Scientist: The target is an MT-A70 family methyltransferase from Methylosinus sp. Sm6.

Target sequence: MSEPWPFGALPPKSYDLILADPPWEYEIYSSAGKAKTPLAQYRCMPLTEIAALDVGRLARRHAWLLLWSTAPHLADALYVMRSWGFGYRSRVNWRKVFASGAPAIGLGYLVRSQDETLLIGAIGKPSSGQSFVSPFDGVRREHSRKPEELYPLIDAFAPGARRCELFARTRRPGWDYALSDELDKFEAGA

Starting minibinder: SKMKKEMEELQEKFKNGTYDEESFDKLREMNRYFQKKIDDGDDDDADLVKLFFSMLEQILIYLQ

This is the structural model for those sequences.
Amino acid sequence: MSEPWPFGALPPKSYDLILADPPWEYEIYSSAGKAKTPLAQYRCMPLTEIAALDVGRLARRHAWLLLWSTAPHLADALYVMRSWGFGYRSRVNWRKVFASGAPAIGLGYLVRSQDETLLIGAIGKPSSGQSFVSPFDGVRREHSRKPEELYPLIDAFAPGARRCELFARTRRPGWDYALSDELDKFEAGA
Amino acid sequence: SKMKKEMEELQEKFKNGTYDEESFDKLREMNRYFQKKIDDGDDDDADLVKLFFSMLEQILIYLQ
Repeated sequence: MSEPWPFGALPPKSYDLILADPPWEYEIYSSAGKAKTPLAQYRCMPLTEIAALDVGRLARRHAWLLLWSTAPHLADALYVMRSWGFGYRSRVNWRKVFASGAPAIGLGYLVRSQDETLLIGAIGKPSSGQSFVSPFDGVRREHSRKPEELYPLIDAFAPGARRCELFARTRRPGWDYALSDELDKFEAGA
Repeated sequence: SKMKKEMEELQEKFKNGTYDEESFDKLREMNRYFQKKIDDGDDDDADLVKLFFSMLEQILIYLQ
């Protein structure tokens, strides 16, 4: 009863699908070369703080969690998913492509299989529409940005779902947001 | 090696569903350890690095 509510105006127990991209402790601005620059003011969260968010408090009785992970944090992400009350169900890999849409050829499997993975977890027995196909192609952009190609796939996977995104960087119609300081900064600058 | 045996024991727990919080703690410690070897360019345990990430893929299958 005394746990803080870190999700701002988002109503509890209201979402069919939650998308999250936690700032794992090695993320974005914490590379060794940039730790002391002004751009390093965006901090990573310790794993214990991420787990303590208890994102399941946002979920309806039957809900999906889509949780971004990278190779160095895959075990962290599995732990966090469990801590948030979601059971792991599957995953889909993002295959990074050139801006032309051409796939990266050569040694791509060595990096992509451990680069970016979207874990799929569930509370209860949420229904789905069209399954994800793994991997899916998405254009590589700036470090923290996730592929725009994902969002139509989510629309097809969970049609009509009430959805929120945590740690978002880009605002989209049909989504609610929390823990998205970068989103507000970009929107204010536009 | 001790690390290889520990990996096999951990993988078995996920395979047969007997994993617990300690199992996740070990998995996270190994993930950090082997990722650091990759990031540092340390080749000493290259075979174990490959084995660990192969095990992690298999654990995802068991968790489905």

Colleague: Every structure and binding effect we discuss comes from a prediction model, not a laboratory measurement.

Scientist: The first round is E57→K, in the binder's third helix. Is the variant predicted to bind more strongly?

Colleague: No, it appears to bind far more weakly. E57 forms a salt bridge with R91, on a strand of the target. With lysine, the model finds no reliable way to dock the binder. Reversing the charge presumably turns an attraction into a repulsion, so the starting design remains the current lead.

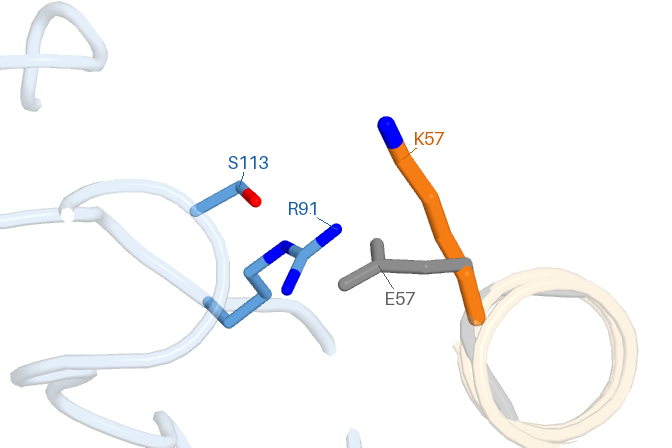
E57→K laid onto the earlier pose near target R91 and S113, with the old side chain gray, the new one orange and target residues blue. In every panel, a dashed line is a polar contact in that particular model; the discussion ignores those that don't recur across predictions.

Scientist: Does Q35→V, in the second helix, bind less well than the current lead?

Colleague: Yes, it is predicted to bind less well. Q35 rests against P72 in a target loop, and with valine the binder's placement becomes uncertain. Valine is shorter and branches near the backbone, so it may fail to reach the proline while also suiting the helix less. Q35 stays.

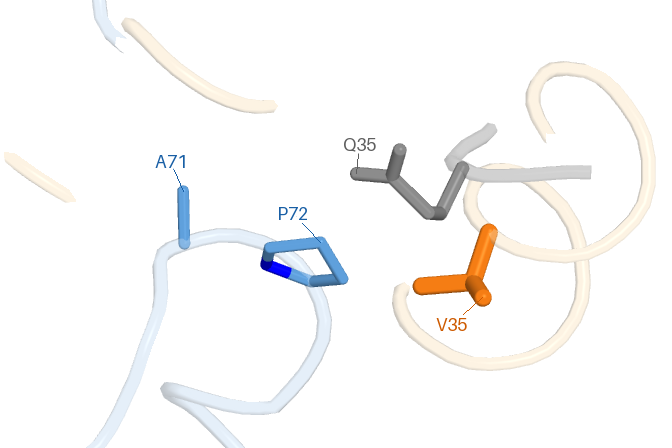
Q35→V beside target A71 and P72.

Scientist: Does F24→V, in the same helix, hurt binding?

Colleague: Yes, badly, according to the prediction. The F24 ring lies against L78, Y79 and R82 on a target helix, whereas the valine variant has no dependable bound arrangement. A small side chain probably cannot cover that broad patch, even though it is still hydrophobic. We keep F24.

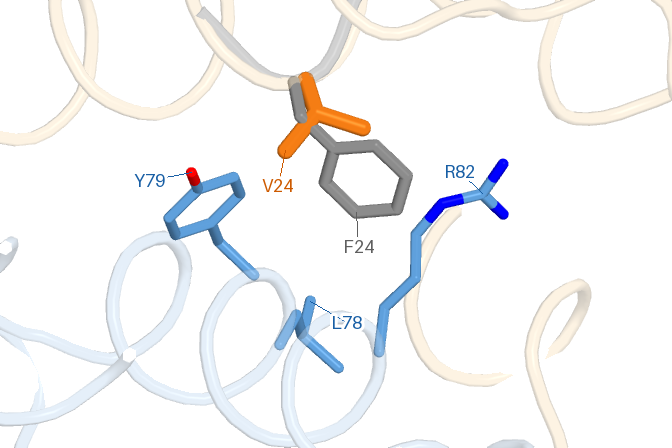
F24→V laid onto the earlier pose, with target L78, Y79 and R82.

Scientist: Would the binder do better or worse after F53→Y, in the third helix?

Colleague: Neither, predicted binding is similar. F53 only grazes target A71, and tyrosine sits more fully against it. The added hydroxyl seems tolerated, but the closer contact brings no clear benefit, so the current lead is unchanged.

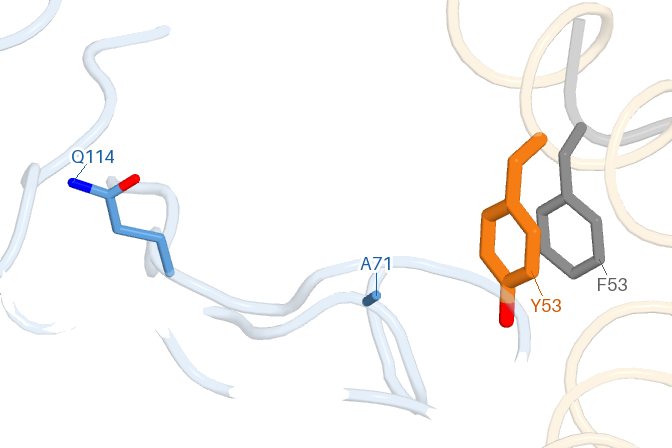
F53→Y near target A71 and Q114.

Scientist: What is the expected outcome of N31→Q, in the second helix?

Colleague: Binding is likely impaired. N31 hydrogen-bonds to the backbone of target A71, L74 and A75, where a loop enters a helix, and also nestles against A75. With glutamine, no trustworthy complex emerges. The amide is retained, but an extra methylene probably pushes it out of register with backbone groups that can do little to adjust. N31 stays.

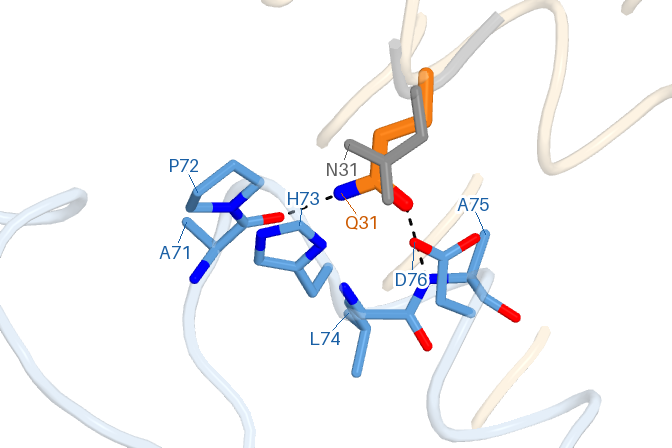
N31→Q alongside target residues A71 through D76.

Scientist: Is binding better after E57→P, or not?

Colleague: It is predicted to be far worse. The glutamate that pairs with target R91 is gone, and the docking is unreliable. Like lysine, proline offers arginine no negative charge. It also lacks the backbone NH that a helix needs, so it may distort the third helix as well. We keep E57.

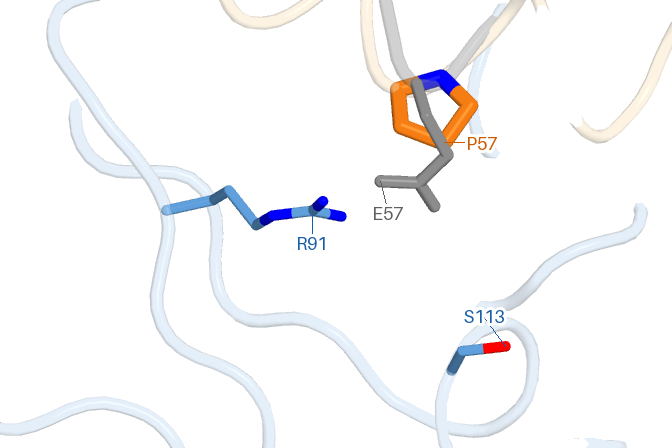
E57→P laid onto the earlier pose, with target R91 and S113.

Scientist: Is the N31→D variant predicted to bind more strongly?

Colleague: No, much more weakly, and the model cannot settle on its position. Aspartate is nearly the same shape as asparagine, but it has no side-chain NH2 to donate hydrogen bonds. It would also bring a negative charge against the target backbone around A71, L74 and A75. The right size alone seems insufficient, and we leave this one out.

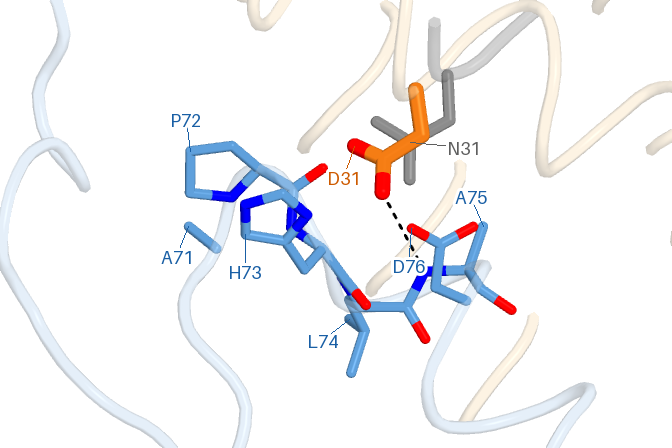
N31→D alongside target residues A71 through D76.

Scientist: Does the N31→L variant bind less well than the current lead?

Colleague: Yes, far less well in the prediction, with no convincing placement on the target. Leucine could in principle lean on target A75, but its side chain cannot replace the hydrogen bonds of N31. Together with glutamine and aspartate, it suggests that this spot needs both a short reach and a neutral amide. Asparagine stays.

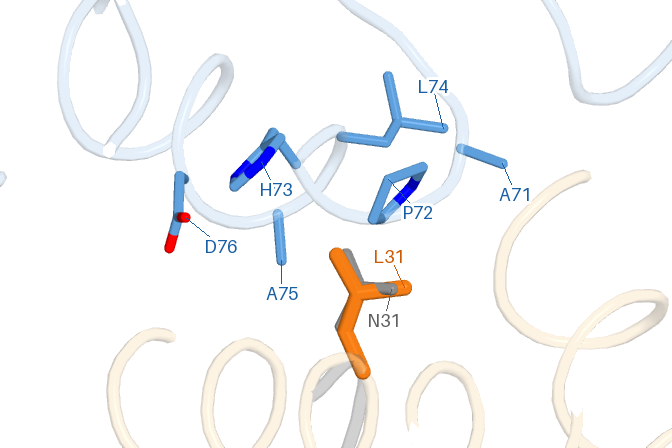
N31→L laid onto the earlier pose, with target residues A71 through D76.

Scientist: Does I38→V, toward the end of the second helix, hurt binding?

Colleague: No, it is predicted to help. I38 has no consistent contact with the target, while V38 settles against R112 in a target loop. Since the smaller residue gains the contact, trimming it may let this end of the helix sit a little differently, though that is only an inference. This variant becomes the current lead.

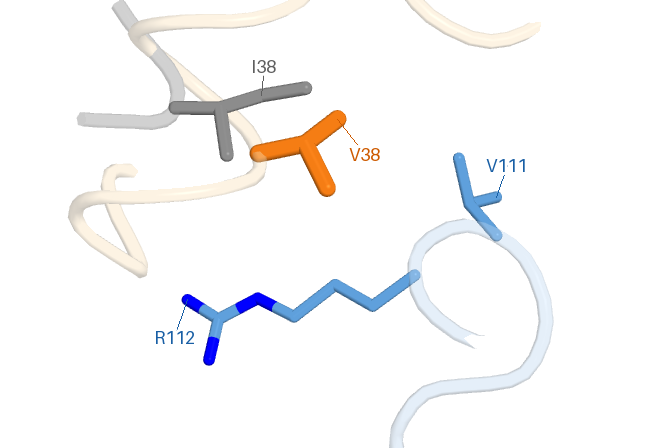
I38→V near target V111 and R112.

Scientist: With V38 in place, would the binder do better or worse after A46→K, in the third helix?

Colleague: Better, the model suggests. Neither alanine nor lysine keeps any contact with the target here, so the contacts do not explain the gain. Lysine might offset the nearby run of aspartates in the binder, but that is speculation. The current lead now carries I38→V/A46→K.

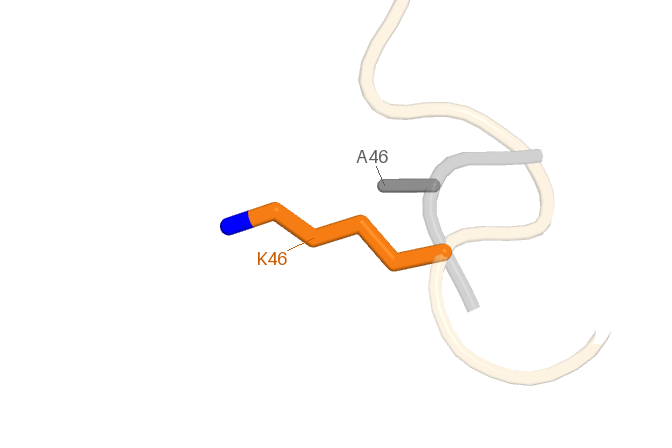
A46→K, with no target residue close enough to be drawn.

Scientist: What is the expected outcome of N31→Q on this background?

Colleague: Binding is likely to be severely impaired. N31 still bonds to the backbone of target A71, L74 and A75, and glutamine again leaves the complex poorly defined. The substitutions gained elsewhere apparently do not make a longer amide acceptable, so N31 is retained.

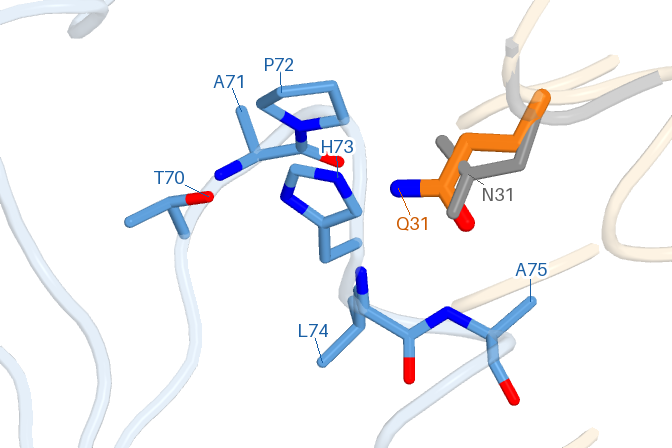
N31→Q laid onto the earlier pose, with target residues T70 through A75.

Scientist: Is binding better after E21→A, near the start of the second helix, or not?

Colleague: No, it is predicted to be worse. In the current lead, E21 lies against target Y79 and hydrogen-bonds to it, while alanine makes no lasting contact. A carboxylate is a good partner for a tyrosine hydroxyl, and a methyl group has neither that chemistry nor the reach, which plausibly explains the loss. E21 stays.

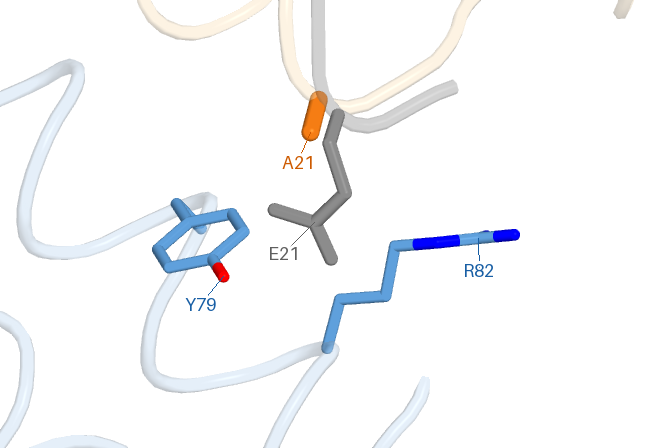
E21→A near target Y79 and R82.

Scientist: Is the F24→W variant predicted to bind more strongly?

Colleague: Yes, it appears to bind far more strongly. Tryptophan meets the same target residues as phenylalanine, namely L78, Y79 and R82. Its larger ring system probably covers them more completely, and its electron-rich face could suit the arginine. That fits the valine result, as this patch seems to reward a broad aromatic surface. W24 joins V38 and K46 in the current lead.

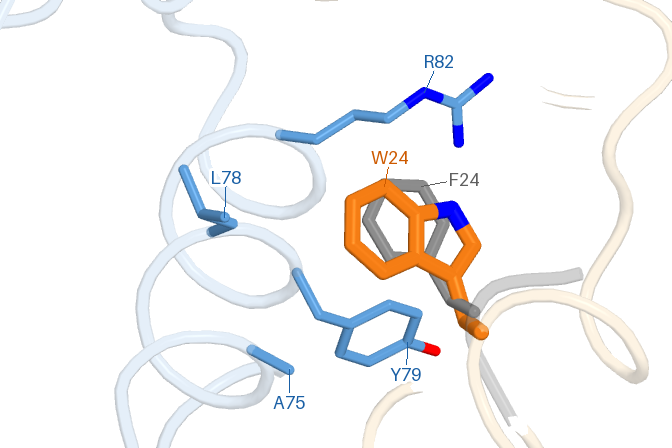
F24→W with target A75, L78, Y79 and R82.

Scientist: Does the D39→E variant, at the far end of the second helix, bind less well than the current lead?

Colleague: Yes, less well, as modelled. D39 lightly brushes target V111, R112 and S113, whereas glutamate skims P72 instead. Meanwhile, binder N31 loses its hydrogen bonds to the backbone of L74 and A75 and gains a bond to that of P72. The charge is the same, so the extra length may shift the helix enough to disturb N31, two turns away. We keep D39.

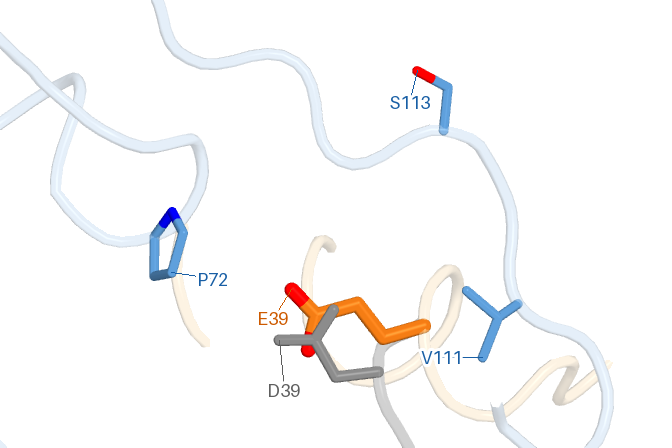
D39→E near target P72, V111 and S113.

Scientist: Does V38→I, restoring the original residue, hurt binding?

Colleague: No, predicted binding is essentially unchanged. In the current lead, V38 no longer holds a regular contact with the target, and isoleucine only just reaches R112. Valine's earlier advantage therefore seems to depend on the rest of the sequence. With no clear gain from reverting, V38 stays.

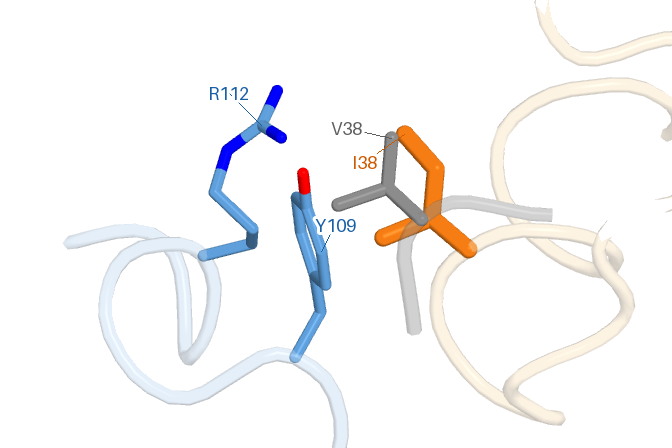
V38→I near target Y109 and R112.

Scientist: Which design comes out best overall?

Colleague: The one carrying F24→W/I38→V/A46→K. It is predicted to bind far better than the starting design, and its interface is modelled with confidence.

Final sequence: SKMKKEMEELQEKFKNGTYDEESWDKLREMNRYFQKKVDDGDDDDKDLVKLFFSMLEQILIYLQ

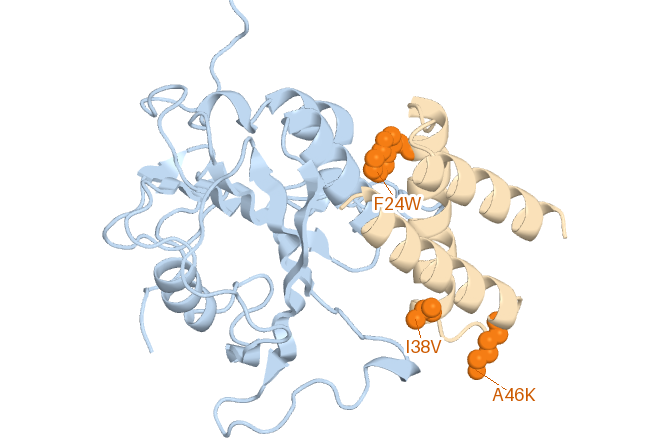
The final complex, with the target pale blue, the binder pale orange and the side chains that differ from the start as orange spheres.

Scientist: So what does this target want from a binder?

Colleague: The predictions favor a large aromatic at binder position 24, with tryptophan the best tried, against target L78, Y79 and R82. They favor asparagine at 31 for the backbone of A71, L74 and A75, and glutamate at 57 opposite R91. In support, E21 bonds to Y79 and Q35 reaches P72.

In the final model, binder R28 and R32 also form salt bridges with target D76, while L27, L56, L60 and L63 cover a surface that includes L74, A75, L78 and Y88. None of those binder positions is varied here, so their importance is only inferred. Lysine at 46 is favored for unclear reasons, while 38 accepts valine or isoleucine and 53 accepts phenylalanine or tyrosine.

The predictions argue against shrinking the side chains at 21, 24 or 35, placing a positive charge or proline at 57, and lengthening D39. They also disfavor every replacement tried for N31, even its closest chemical relatives.